# Nanobody variants against Bifidobacterium SecB

The target was the preprotein translocase subunit SecB from Bifidobacterium, possibly a single domain of it. The site lay mainly across a set of strands, together with an adjoining loop and a small part of a helix.

Target sequence: MAKRIIQMGLISSHSTYDSDVLELSNAEFDVSVRQGVTEMKGQRWPLELELNLVIREKMDVSKKESMETAFEVTMRYRLELDDNEITTDALKKDVYAATWPYCRKDINAMFFLYQLPSPLLPFSIG

Starting nanobody sequence: QLQLVESGGGLVQAGGSLRLSCTASGFGLSMGWFRQGPGKEREFVASINVYSGKPYYADSVKGRFTISRDNAKNTLYLQMNSLKSEDTAVYYCAATERPRSPRPSKYDYWGKGTRVTVSS

Here is the predicted structure of the unmutated complex.
């Protein structure tokens, strides 16, 4: 059953970009997303979501660590759902699916603030 | 102004271990370790995003070296295991406000370096 968001608020974000990498005329870009959700015992909000997103140049190389990064962001959110149980990986994935559209909106806003073209982020990551 | 000071270098036998430290007065968004062997260009060793904790490693050190950070001490670490003679170099701590990069030219702040010598 899909989880419903009761409240979600951005606590912090730390983002940066490299315009030289973004200006590579022949580059394709790859997007990697890592997400985590934890229980916030003794806090006003029951959950915290952390998201790290990296946009890297996509090159035909065998060594991924040699690839340049165009954009990186780490975001933390306070979060309450109608069902805050996260005891299994499947339950955590339900959280990631429910929250991704809001995270995507915030990332797009960051590109706007940097005066960069909106990134082509997936509608869902599930 | 971000200030970086490396320590922990020294002489070690091949197969041994060494931990490098880098004390910082603050941090950029990415911090890393580079090294320069005799007659060579500085090369990427490892980097970490200070907020996500995401590490990156050069292929030559993957599985042997571990980068980590202690936020309370403003200290970056490089744990070097299974050391080889080719790991002999001056190791530099670096930081940038840009995304991580394998290129030294992307890093704005550098330490003075600490020498590591791996003997047979």
């Amino acid at each position: 059953m899909a989880k419903r968001i009761i409240q979600m608020g951005l606590i912090s974000s730390h983002s940066t970009y490299d315009s030289d990498v973004l200006e590579l005329s022949n580059a394709e870009f790859d997007v990697s997303v890592r997400q985590g959700v934890t229980e916030m015992k003794g806090q006003r909000w029951p959950l915290e979501l952390e998201l790290n997103l990296v946009i890297r140049e996509k090159m035909d190389v065998s060594k991924k660590e040699s690839m340049e990064t165009a954009f990186e962001v780490t975001m933390r959110y306070r979060l309450e759902l109608d069902d805050n149980e996260i005891t299994t990986d499947a339950l955590k994935k339900d959280v990631y699916a429910a929250t991704w559209p809001y995270c995507r909106k915030d990332i797009n806003a960051m590109f706007f603030l940097y005066q960069l073209p909106s990134p082509l982020l997936p509608f869902s990551i599930g | 102004q971000l200030q970086l000071v490396e320590s922990g270098g020294g002489l070690v036998q091949a197969g041994g271990s060494l931990r490098l430290s880098c004390t910082a007065s603050g941090f950029g968004l990415s911090m890393g370790w580079f090294r320069q062997g005799p007659g060579k260009e500085r090369e990427f060793v490892a980097s970490i995003n200070v907020y996500s904790g995401k590490p990156y490693y050069a292929d030559s050190v993957k599985g042997r070296f571990t980068i980590s950070r202690d936020n309370a001490k403003n200290t970056l670490y490089l744990q070097m295991n299974s050391l080889k003679s080719e790991d002999t170099a001056v190791y530099y701590c670096a930081a940038t406000e840009r995304p991580r990069s394998p290129r030294p030219s992307k890093y704005d702040y550098w330490g003075k370096g600490t020498r590591v010598t791996v003997s047979s």

All structures and all changes in binding were computed, not measured. Each variant was built on and compared with the best design to that point, called the template. Residues are numbered sequentially along each chain, without an antibody numbering scheme, and belong to the binder unless marked as the target's.

## The strand face

Engagement of the target by the L29T and Y51H variant was predicted to wane sharply. In the template, L29 rested on target T16, and Y51 lay against target H14 and T74. The variant could not be placed reliably, so its contacts were unknown. Both side chains became smaller and may have covered the strands less well, but their effects could not be separated. The starting design remained the template.

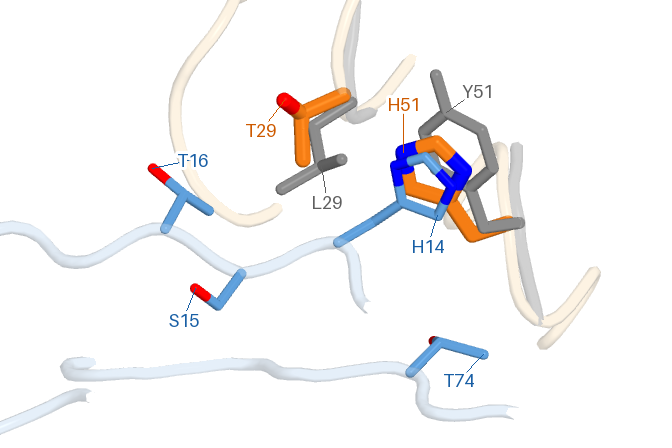
L29T and Y51H are overlaid on the template's pose near target H14, S15, T16 and T74, with old side chains gray, new ones orange and target residues blue. Only one of the repeated predictions is pictured each time, with dashes for its possible hydrogen bonds; only those that persist from model to model count as bonds in the text.

Once Y56R was introduced, the binder was predicted to hold the target far more loosely. Y56 had only grazed target V54, E65 and E72, and the variant had no dependable pose. Such light contacts did not explain so large a loss. Tyrosine was retained.

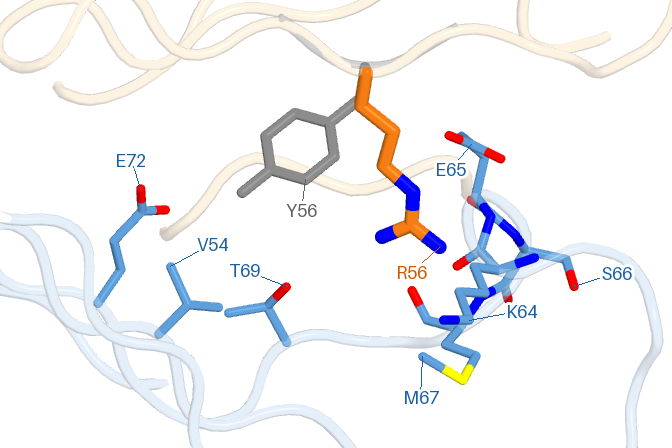
Y56R is overlaid on the template's pose among target residues including V54, E65, S66 and E72.

The S52V and P99F variant was computed to bind much more weakly than the template and was set aside. S52 had sat against target N52, while P99 nestled among target T16, Y17, D18 and T69. No convincing arrangement emerged for the variant. A phenyl ring may have crowded the space that proline filled, although the branched valine could also have contributed.

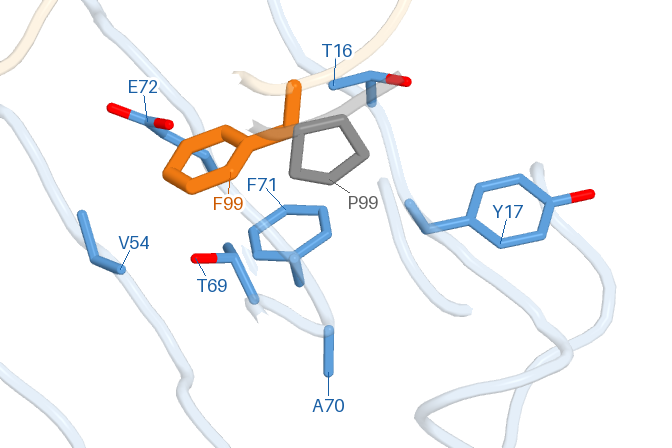
P99F is overlaid on the template's pose near target T16, Y17, V54 and T69 to E72.

## The target loop and the basic patch

Following R100F, predicted binding was about as strong as before. R100 had leaned on target E65 and hydrogen bonded to the backbone of target E65 and M67, whereas F100 made a backbone hydrogen bond to target T69. Packing also lapsed between N49 and target E72, Y51 and target T74, and S52 and target N52. The arginine side chain thus appeared dispensable, but without a gain the template stayed unchanged.

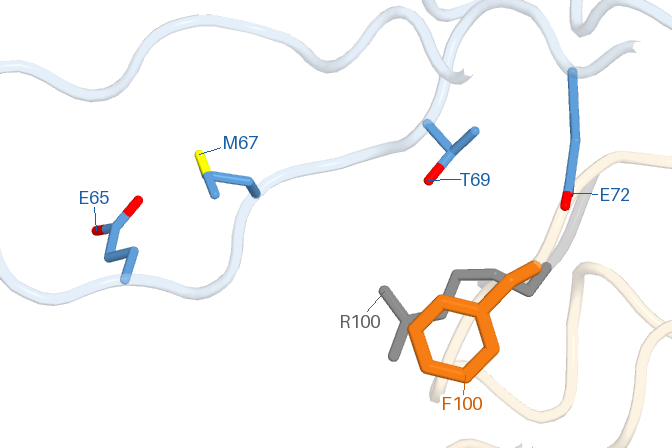
R100F is shown with target E65, M67, T69 and E72.

When K54D was made, predicted binding went up. K54 had pressed against target R34, placing a positive charge near both that residue and target R56. D54 instead formed a salt bridge with target R34, so the gain probably came from turning repulsion into attraction. Elsewhere, target E72 gained packing from P99 and both a backbone hydrogen bond and a salt bridge from R100, which lost its bond to the backbone of target M67. This variant became the template.

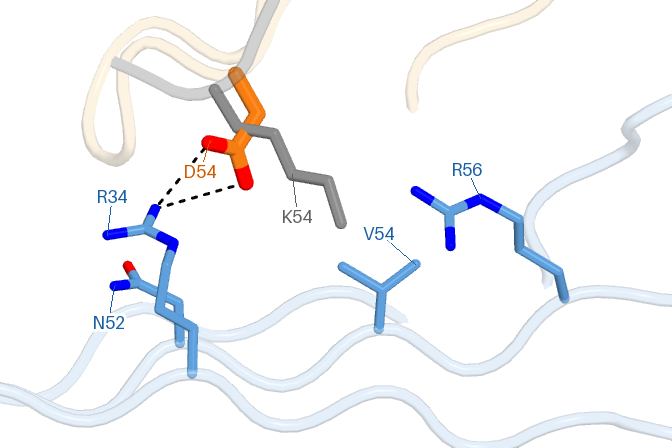
K54D is shown with target R34, N52, V54 and R56.

## The surface around target H14, R34 and E72

Modelled engagement of the target by the Y51R variant fell steeply. Y51 had lain against target H14, and the arginine variant gave no trustworthy pose. An aromatic ring offers a histidine a flat, rigid surface, which a flexible, charged side chain may have been unable to reproduce. The replacement was dropped.

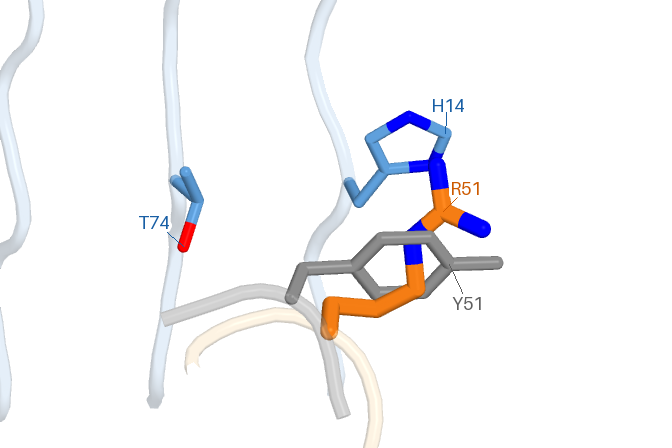
Y51R is shown beside target H14 and T74.

With N49V and Y51F in place, the binder was expected to bind far more loosely, and neither was kept. N49 had packed against and hydrogen bonded to target E72, while Y51 met target H14. The variant's placement was uncertain. Valine cannot supply the amide's hydrogen bond, and phenylalanine keeps the ring but lacks the hydroxyl, so either loss of polarity could have mattered.

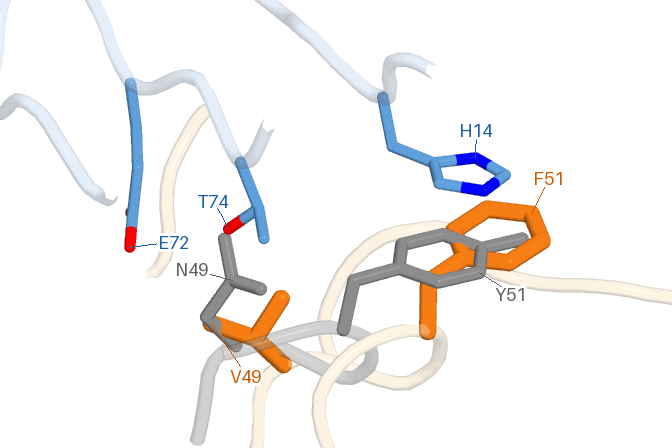
N49V and Y51F are shown with target H14, E72 and T74.

The D54P and E97D variant was predicted to bind more weakly than the template and was not carried forward. P54 still touched target R34 but lost the salt bridge, whereas D97 preserved the backbone hydrogen bond to target T16. Target E72 lost its packing with P99 and its backbone bond with R100. New contacts from S52 to target T74 and from Y56 to target R56 apparently did not compensate. The missing charge pair was a plausible cause, though neither replacement was isolated.

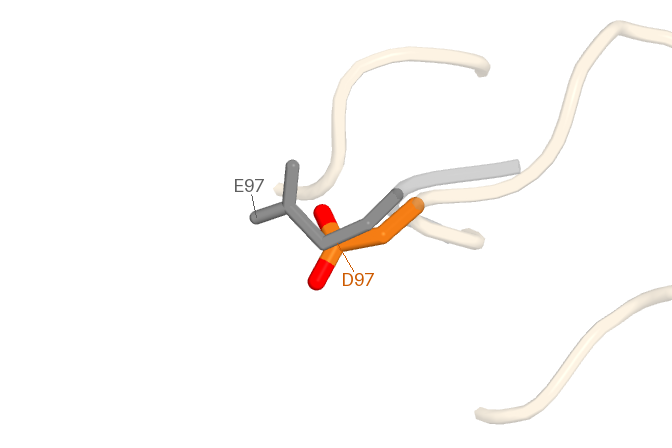
E97D is shown with no target residue close enough to be drawn.

Following R100F, this time on the template carrying D54, computed binding was again about the same. F100 kept the backbone hydrogen bond to target E72 and gave up the salt bridge to it, but also removed a positive charge near target R56. These effects may have offset each other, or the backbone may have mattered more than the side chain. R100 stayed in the template.

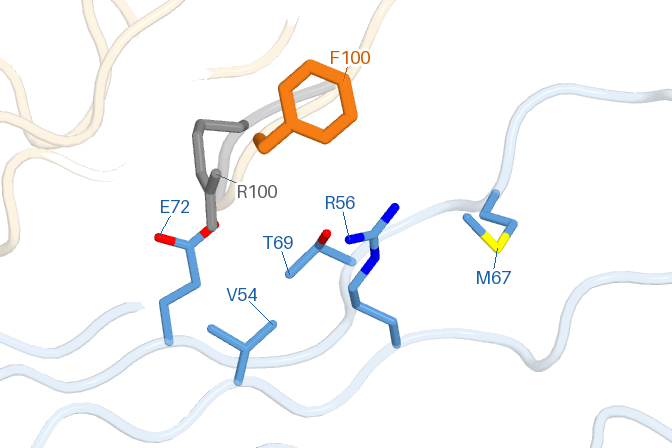
R100F is shown with target V54, R56, M67, T69 and E72.

When S52T was made, predicted binding went down sharply. S52 had made only glancing contact with target R34, N52 and T74, and the variant could not be positioned with confidence. Threonine retains the hydroxyl and adds a methyl group, so the position may have had little tolerance for branching, although the contacts did not establish this. Serine was kept.

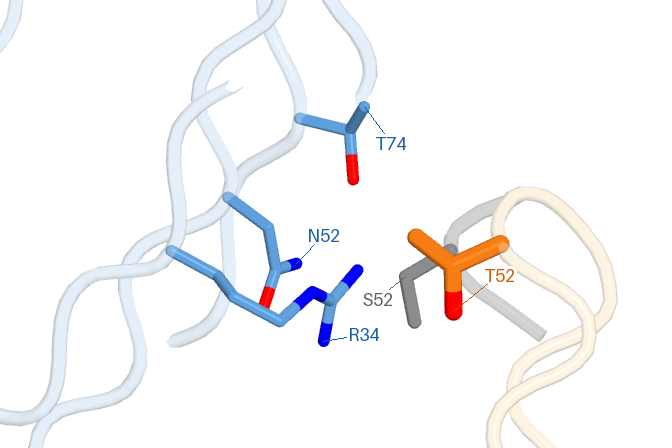
S52T is shown with target R34, N52 and T74.

## The target strand from H14 to D18 and its neighbours

Engagement by the P99Q variant was predicted to weaken greatly. P99 had been tucked against target T16, Y17, D18, T69 and E72, spanning two segments of the chain, and no reliable complex was obtained with glutamine. Proline is compact and restricts the backbone, so it probably both fitted this spot and shaped the binder's loop. That reading also agreed with the earlier variant containing P99F. The template was unchanged.

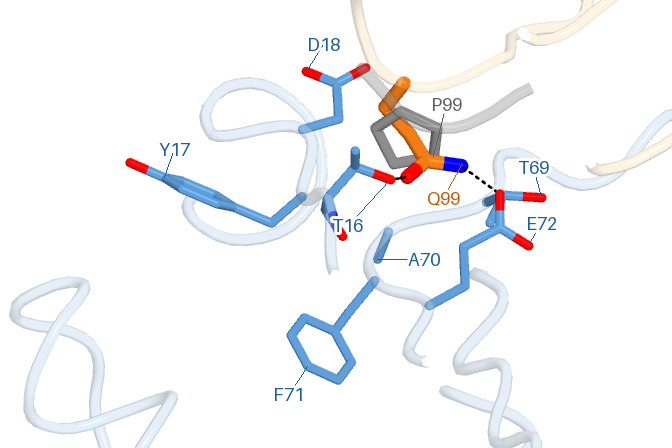
P99Q is shown with target T16 to D18 and T69 to E72.

Once R98N was introduced, the modelled binder held the target more loosely. R98 had skimmed target T16, Y17 and D18, while N98 reached only the first two. A longer-range attraction between arginine and target D18 may have been lost, though no salt bridge had been seen. Arginine was retained.

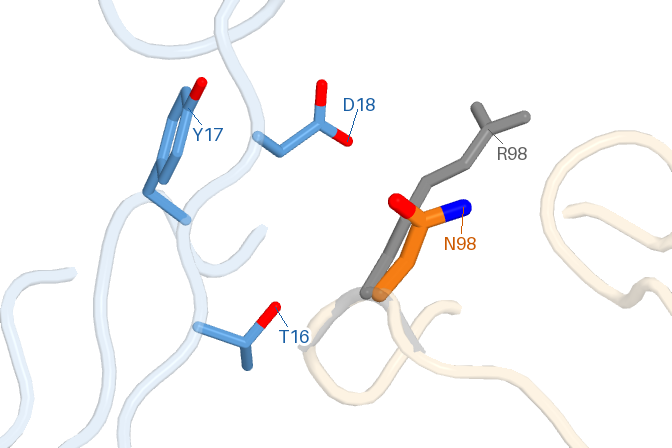
R98N is shown beside target T16, Y17 and D18.

The Y51H and S52E variant was computed to bind far more weakly than the template and was discarded. It altered both the ring lying on target H14 and the small residue bordering target R34, N52 and T74, and its own contacts could not be assigned. Although glutamate might in principle pair with target R34, the loss was consistent with the sensitivity that each position had shown alone.

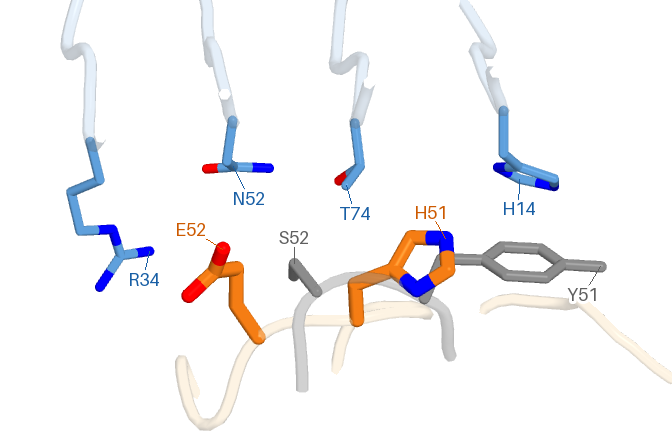
Y51H and S52E are shown with target H14, R34, N52 and T74.

Following L29H, the binder was predicted to bind more strongly. Leucine had packed only against target T16, whereas histidine lay along target H14, S15 and T16. Its flat, polar ring probably suited this run of polar residues better than a branched hydrocarbon did. The variant, now carrying K54D and L29H, became the template.

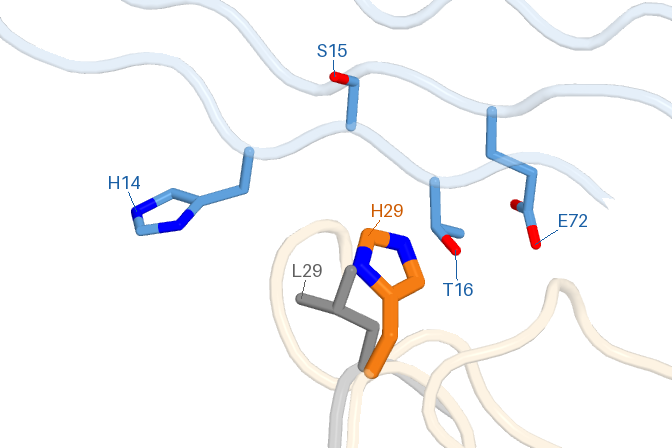
L29H is shown with target H14, S15, T16 and E72.

## The charged flanks and the target loop

When D54N and K106R were made together, predicted binding went down. N54 hydrogen bonded to target R34 and N52 in place of the salt bridge to target R34. R106 kept lysine's salt bridge to target D18 and added another to target E68. Y56 also gained contact with target M67, while R100 lost its backbone bond to target E72. Neutralising position 54 may have cost more than the added salt bridge returned, but the pairing left this unresolved. Neither replacement was kept.

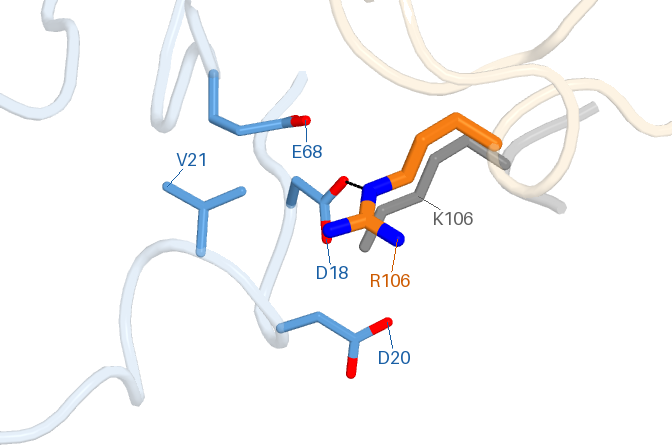
K106R is shown with target D18, D20, V21 and E68.

Engagement of the target by the S30T and Y56Q variant was predicted to intensify. Position 30 only brushed target E72, whether as serine or threonine. Y56, which in this template packed against and hydrogen bonded to target S66, gave way to a glutamine in faint contact with target E65 and M67. The contacts did not account for the gain, and neither replacement could be credited alone. Both were carried forward.

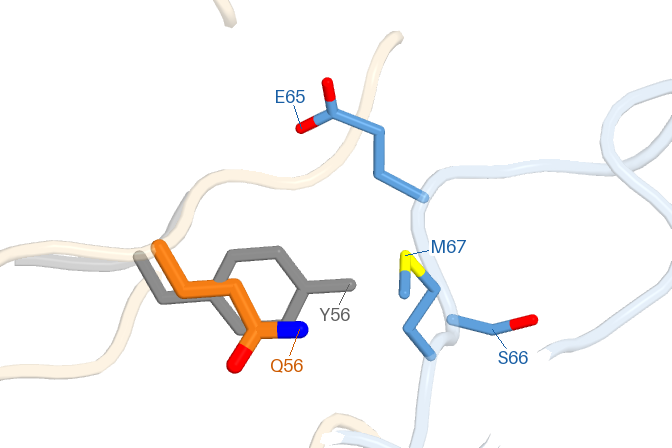
Y56Q is shown beside target E65, S66 and M67.

## The whole interface

The best design combined L29H, S30T, K54D and Y56Q. It was predicted to bind far better than the starting nanobody, and its interface was modelled with moderate confidence.

Final nanobody sequence: QLQLVESGGGLVQAGGSLRLSCTASGFGHTMGWFRQGPGKEREFVASINVYSGDPQYADSVKGRFTISRDNAKNTLYLQMNSLKSEDTAVYYCAATERPRSPRPSKYDYWGKGTRVTVSS

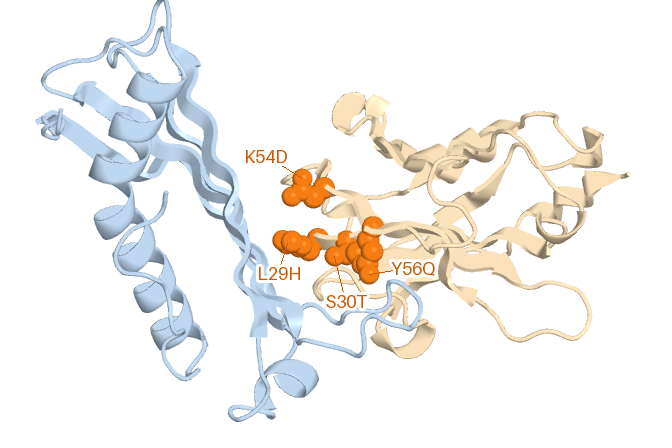
The final complex is shown with the target pale blue, the binder pale orange and the side chains that differ from the start as orange spheres.

On the strand face, the predictions favored a histidine at position 29 against target T16, a tyrosine at 51 against target H14 and T74, and a proline at 99 among target T16, Y17, D18, T69 and E72. They also favored a small serine at 52. N49 supplied a hydrogen bond to target E72 and E97 a backbone bond to target T16, although neither was varied alone.

The favored charges complemented the local surface: aspartate at 54 opposite target R34, and arginine at 98 near target D18. The final model also paired K62 with target E65, R103 with target E68, and K106 with target D18 and D20, but their individual contributions were untested. Position 100 accepted either arginine or phenylalanine, and threonine at 30 with glutamine at 56 was favored as a pair.

The predictions argued against lysine at 54 beside the target's arginines, arginine at 51 or 56, threonine at 52, asparagine at 98 and glutamine at 99. Every variant that replaced Y51, S52, D54 or P99 had weaker predicted binding, though some carried a second replacement. Sparse contact, as at positions 52, 56 and 98, did not mean that a residue could be changed freely.